# Side-chain substitutions in a minibinder for FliS

A proline at the start of a helix marks the binding site on FliS, a flagellar secretion chaperone from Paenibacillaceae. Beside it runs a hydrophobic patch bordered by charged side chains, which a three-helix, 84-residue minibinder is modelled to cover. All structures and outcomes here come from prediction, with no experiment behind them.

Target sequence: MIQSQPNKYLENSIQTASPAQLLVMLCDGGIRFCKLAIDDIRKNDLGAAHEHIFKAQDIVSEFVITLDQTAPIANDLLRIYDYMIYRLIHANTKKDIEALEEVMGFLKELKETWVQAAKLISAQRSGVPNG

Starting binder: SEEARERALEVARFFVKMSGRALGDPRITEEERELVEEMLRLGVLILMVLIEGEFDEEIRRYIEEIIERLEELLRRYREAVRRR

Co-folded model of the target and the binder:
């Protein structure tokens, strides 16, 4: 039975992904868990909400942990990540849907930022000699 | 076990962080970039598997196979850097 290999589909998706696409996939994961948590709260399934918020929190925590703090924009990214973690903890404590929506908004903006950065890097490699 | 899960996370974090830094090096060659991008992909794969699923024996074995692939890629990357 072929349906028993979900990790193979994830692996195939990742193995063709550019660095920017990997960051987008992580942001999409965070957004998905926030959406699931909102639905859980509306259904009053607070155990499920807790688990989904915690998974969204895990994704943002990995952004913090893996951030190269020597990069020029690291301080700005860390402030955004720290704020998102603060809001996710608050959302889990108070079951605050507005906090989850705010974090989803930040994740969408980060996603767009990574896409734009990848476009600039591609233009530099194909259109501008390394100087 | 929880200890095995934590170790896998630490390995994934190392490879993601190291790969991100290497991709920012203006001296990176195409050979090095291909190796580093693959290490980044596999590091992120481990993170996603650990975050999204339960950590059981099947997942542990799967991650251990990925770590073996990461270690070989790192060896090849270090040799490529040495040949600069």

Each round modifies the incumbent, the best design so far, and is compared with it. Residues belong to the binder unless assigned to the target.

## Round 1: G to Y at position 20

The substitution strongly outperforms the starting design in silico and is kept. G20, in helix 1, has no stable target contact. Y20 lies against target P19 and L23 and hydrogen-bonds to the P19 backbone, probably supplying both burial and a polar anchor.

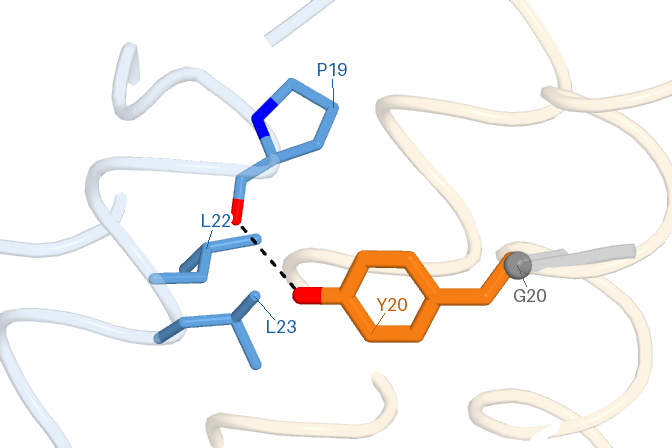
G to Y at position 20 near target P19, L22 and L23, with the old side chain gray, the new one orange and target residues blue. These views use one predicted model apiece and draw its polar contacts as dashes; the description keeps to bonds found in a majority of the models.

## Round 2: L to Y at position 45, E to H at 58, I to N at 59, R to K at 69

This variant ranks far lower and is discarded. In helix 2, Y45 meets the same target residues as leucine: L10, E11 and I14. In helix 3, H58 gives up a hydrogen bond to target Q5, while positions 59 and 69 remain peripheral. No single cause can be assigned.

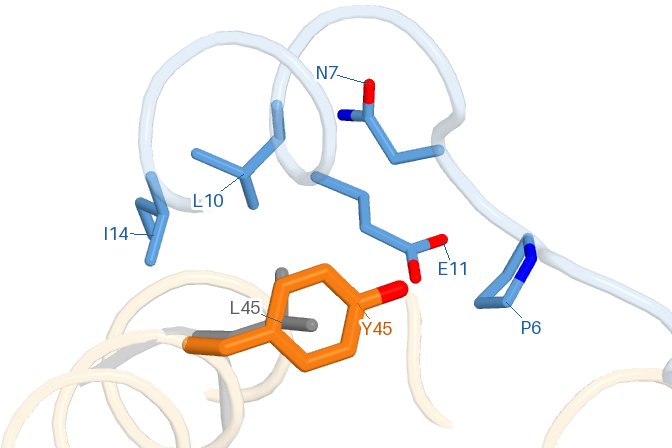
L to Y at position 45 beside target L10, E11 and I14.

## Round 3: G to Y at position 53, I to T at 59

The pair is predicted to boost binding and joins the incumbent. Y53 gives a previously unengaged loop position a contact with target P6, whereas T59, like isoleucine, only grazes target N7. The ring is the likelier contributor, although it is not tested alone.

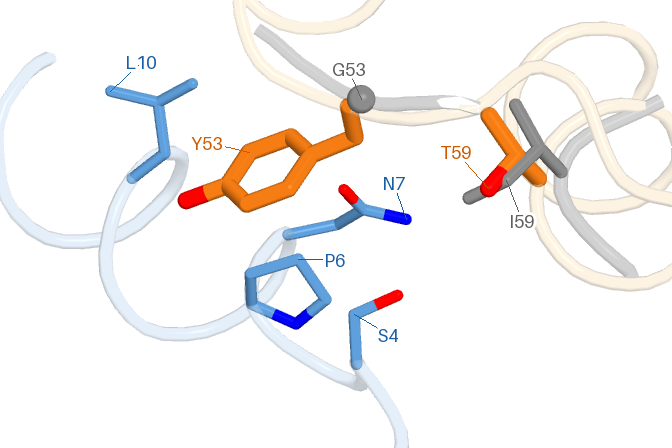
G to Y at position 53 and I to T at 59 near target P6 and N7.

## Round 4: Y to G at positions 20 and 53, T to E at 59, Y to F at 62

These substitutions underperform badly in silico. The glycines surrender the contacts with target P6, P19 and L23. F62, lacking a hydroxyl, loses hydrogen bonds to target E11 and the N7 backbone, and E59 stays marginal. Removing so many contacts plausibly explains the decline.

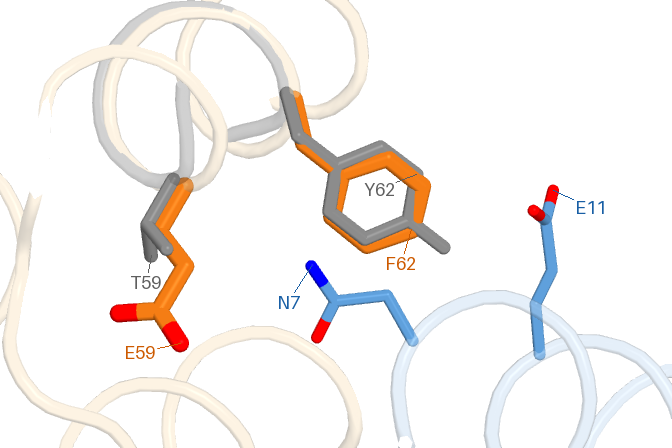
Y to F at position 62 and T to E at 59 near target N7 and E11.

## Round 5: V to W at position 44, M to L at 48

The variant ranks lower, and the incumbent stands. V44 touches target L22 and L26, and the larger W44 also reaches L23, F63 and T66. L48 keeps target M25 and L26 but loses L10. The binder shifts, pulling Y20 from target P19, so the added burial may carry a cost.

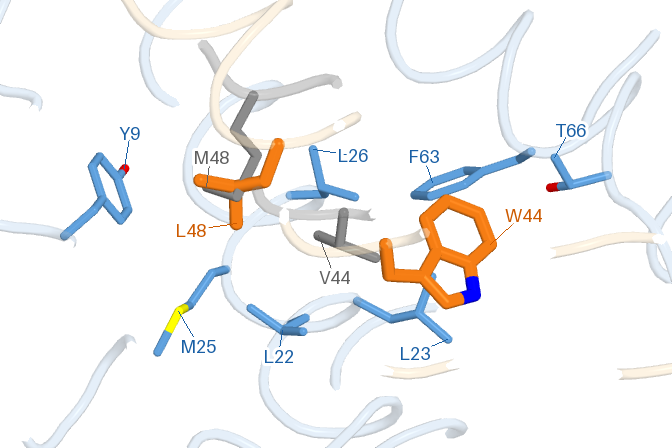
V to W at position 44 and M to L at 48 among target L22, M25, L26 and F63.

## Round 6: L to V at position 45, L to Q at 47, Y to L at 53, E to F at 58

Predicted binding diminishes sharply. The shorter V45 retains only target I14, and Y20 loses target P19. Q47 adds a hydrogen bond to target E62, L53 still meets target P6, and F58 hardly engages. Thinner packing may outweigh the polar gain.

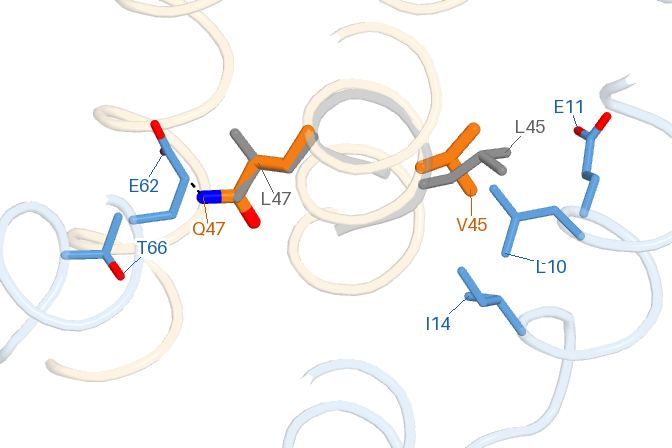
L to V at position 45 and L to Q at 47 near target I14 and E62.

## Round 7: V to W at position 44, L to I at 45

This pair underperforms in silico and is dropped. W44 again spans the hydrophobic patch, while I45 exchanges target L10 and E11 for L22. As the binder moves, R41 gains a hydrogen bond to the target Q15 backbone, but Y20 leaves target P19 and R13 loses packing against target E62.

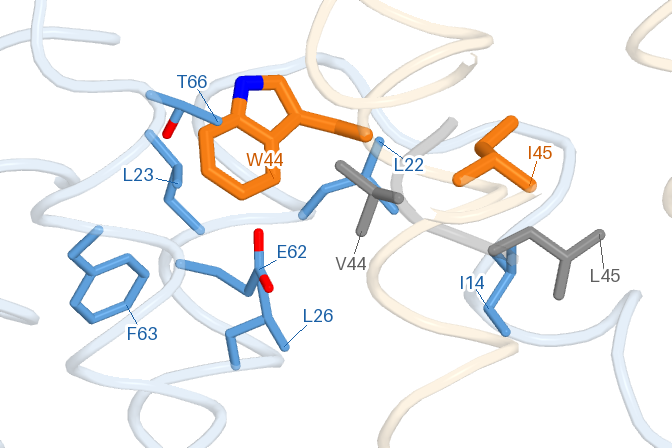
V to W at position 44 and L to I at 45 near target I14, L22 and F63.

## Round 8: R to Y at position 13, Y to Q at 20, R to E at 41, E to Q at 52

The variant ranks far lower, and its placement is too uncertain to assign contacts. The replaced residues provide two salt bridges, R13 to target E62 and E52 to target R32, and two backbone hydrogen bonds, Y20 to target P19 and R41 to target A17. Changing all four probably leaves little to orient the binder.

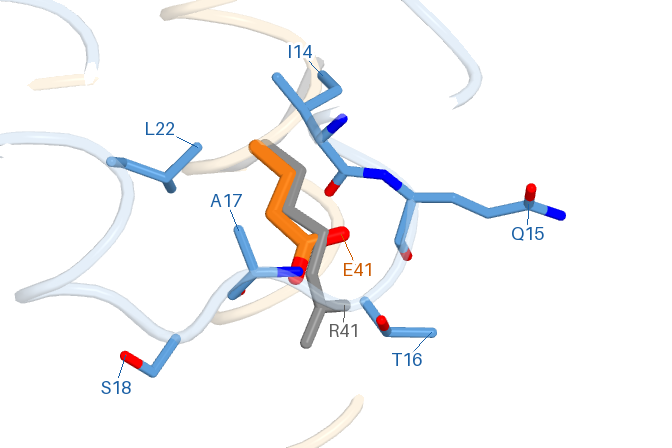
R to E at position 41, overlaid on the earlier design's pose, beside target I14 through S18.

## Round 9: V to W at position 44

Alone, this substitution is predicted to diminish binding greatly. W44 extends beyond valine's contacts to target L23, E62 and F63, but Y20 and R13 suffer the same losses as in round 7. The indole seems to fit poorly with L45 and M48 both in place.

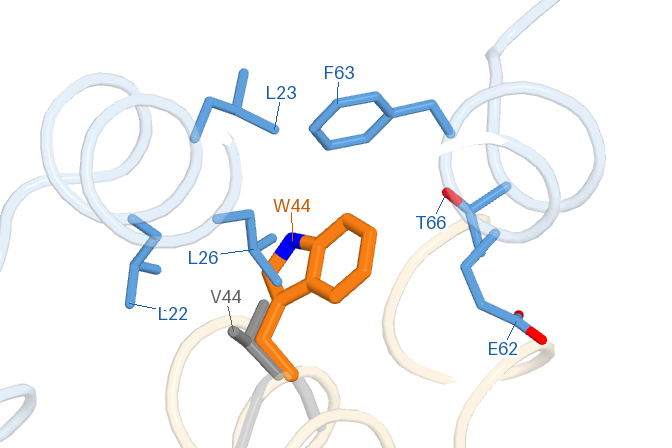
V to W at position 44 facing target L22, L23, L26, E62 and F63.

## Round 10: K to D at position 17

The change ranks far lower. K17 rests on target T66, whereas D17 touches target I65, and the salt bridge from R21 to target D68 disappears. A short carboxylate is probably ill suited to an edge bearing the target's acidic E62 and D68.

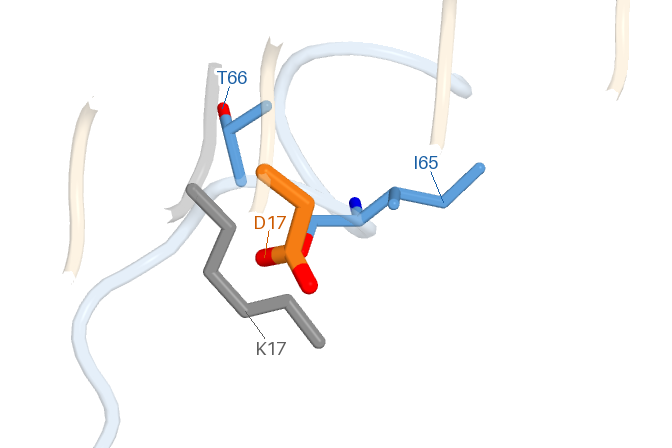
K to D at position 17 beside target I65 and T66.

## Round 11: L to K at position 9, V to W at 44, L to I at 45, M to L at 48

Together these outperform the incumbent in silico and are all carried forward. W44 covers target L22, L23, L26, F63 and T66. I45 contacts target I14 and L22, and L48 trades target L10 for I14. The binder shifts, moving Y20 from target P19 to D68.

Since tryptophan ranks lower with either neighboring substitution alone, the three may need to repack jointly. K9, like leucine, only brushes target E62, but its charge could also contribute.

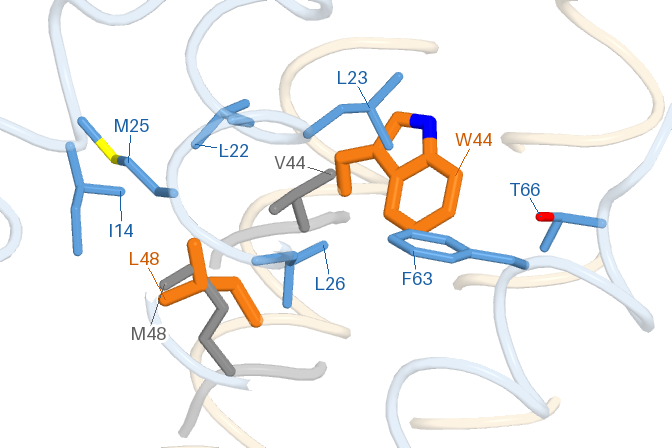
V to W at position 44 and M to L at 48 among target I14, L22, L26 and F63.

## Round 12: I to L at position 45, E to G at 54

This pair ranks lower. Either residue at 45 contacts target I14 and L22, neither at loop position 54 engages steadily, and K9 even gains a salt bridge to target D58. The contacts do not explain the outcome.

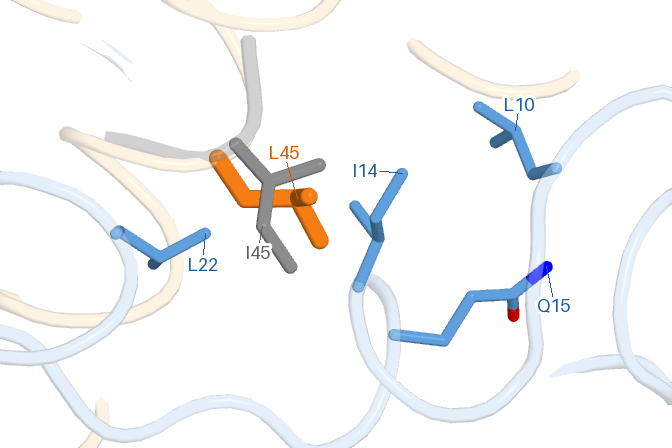
I to L at position 45 beside target I14 and L22.

## Round 13: Y to F at position 20, W to V at 44

The variant underperforms severely in silico and yields no reliable binding arrangement. It removes the hydroxyl of Y20, which lies against target D68, and the indole covering the central patch. The repacked helix may depend on tryptophan, but the two effects cannot be separated.

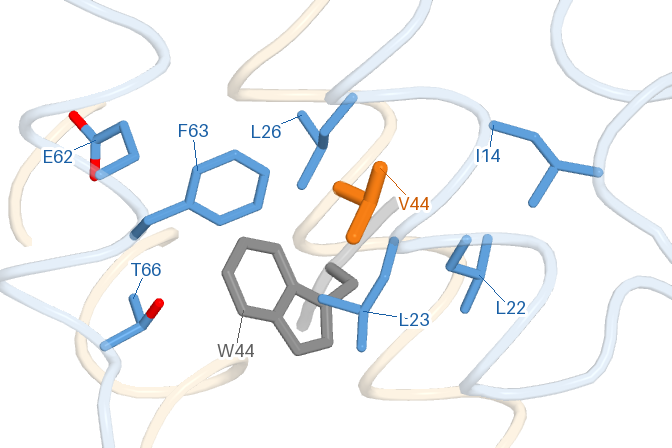
W to V at position 44 with target L22, L23, L26, F63 and T66.

## Round 14: V to A at position 16, E to I at 30, R to Q at 41, I to V at 45

The set is predicted to diminish binding markedly. Q41 still hydrogen-bonds to the target backbone at Q15 and A17, adding I14, and I30 loses a faint contact with target R125. A16 and V45 keep their partners, target T66 and target I14 and L22 respectively, but may bury less surface.

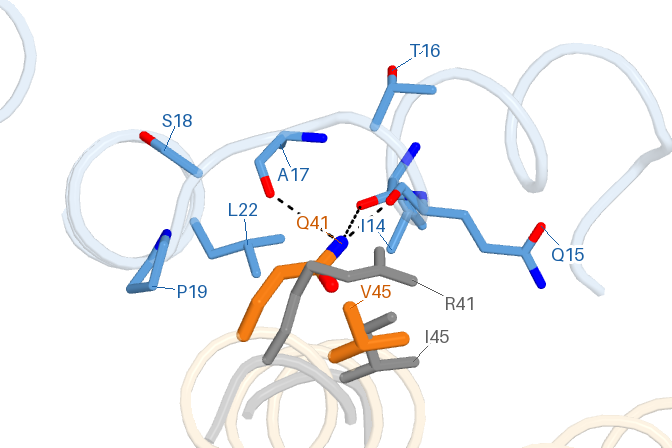
R to Q at position 41 and I to V at 45 along target I14 through P19.

## Round 15: L to F at position 48

Phenylalanine ranks lower, so leucine stays. F48 keeps target I14, M25 and L26 and adds L22. Despite the extra contact, a rigid ring may crowd the space beside W44.

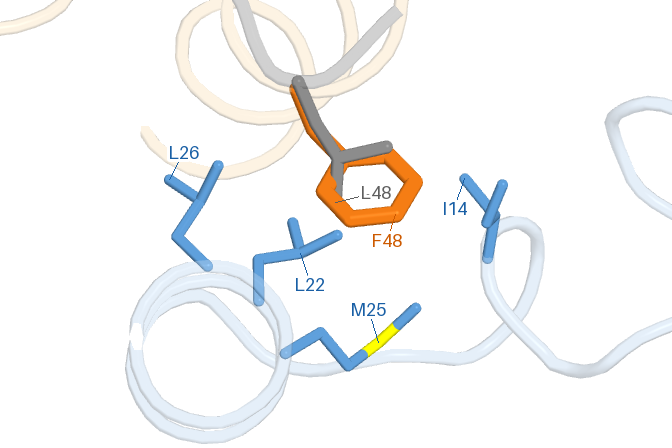
L to F at position 48 against target I14, L22, M25 and L26.

## Round 16: R to H at position 13, Y to A at 62

The pair underperforms heavily in silico. H13 replaces the salt bridge to target E62 with a hydrogen bond, and A62 scarcely reaches target L10, against which tyrosine rests. Either loss could matter.

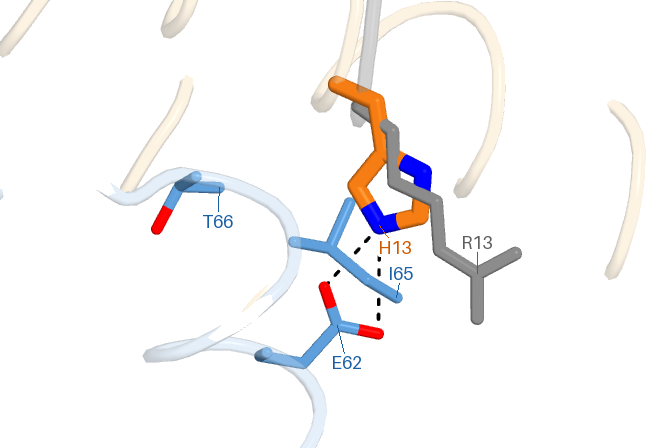
R to H at position 13 near target E62, I65 and T66.

## Final design and the target's preferences

The best design is that of round 11, which adds its four substitutions to Y20, Y53 and T59. It ranks far above the start, with a confidently predicted interface.

Final binder: SEEARERAKEVARFFVKMSYRALGDPRITEEERELVEEMLRLGWIILLVLIEYEFDEETRRYIEEIIERLEELLRRYREAVRRR

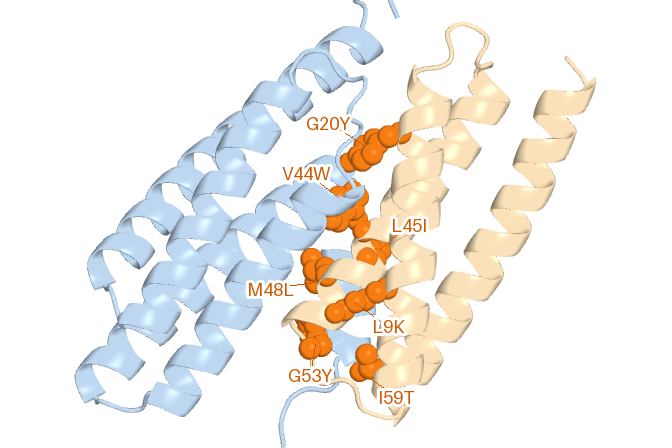
The final complex, with the target pale blue, the binder pale orange and side chains that differ from the start as orange spheres.

The predictions favor a hydrophobic core on helix 2, with W44 over target L22, L23, L26 and F63, supported by the aliphatic I45 and L48. Tryptophan is favored only in the combination that also includes K9. Tyrosines at 20, 53 and 62 flank this core, with position 20 supported by an isolated gain in the original pose.

At the rim, the favored design pairs R13 with target E62, E37 with target R125 and E52 with target R32, while R41 hydrogen-bonds to the target backbone and K17 rests on target T66. The predictions disfavor aspartate at 17, phenylalanine at 48, tryptophan at 44 on its own, and combinations that strip away the flanking rings or charged anchors.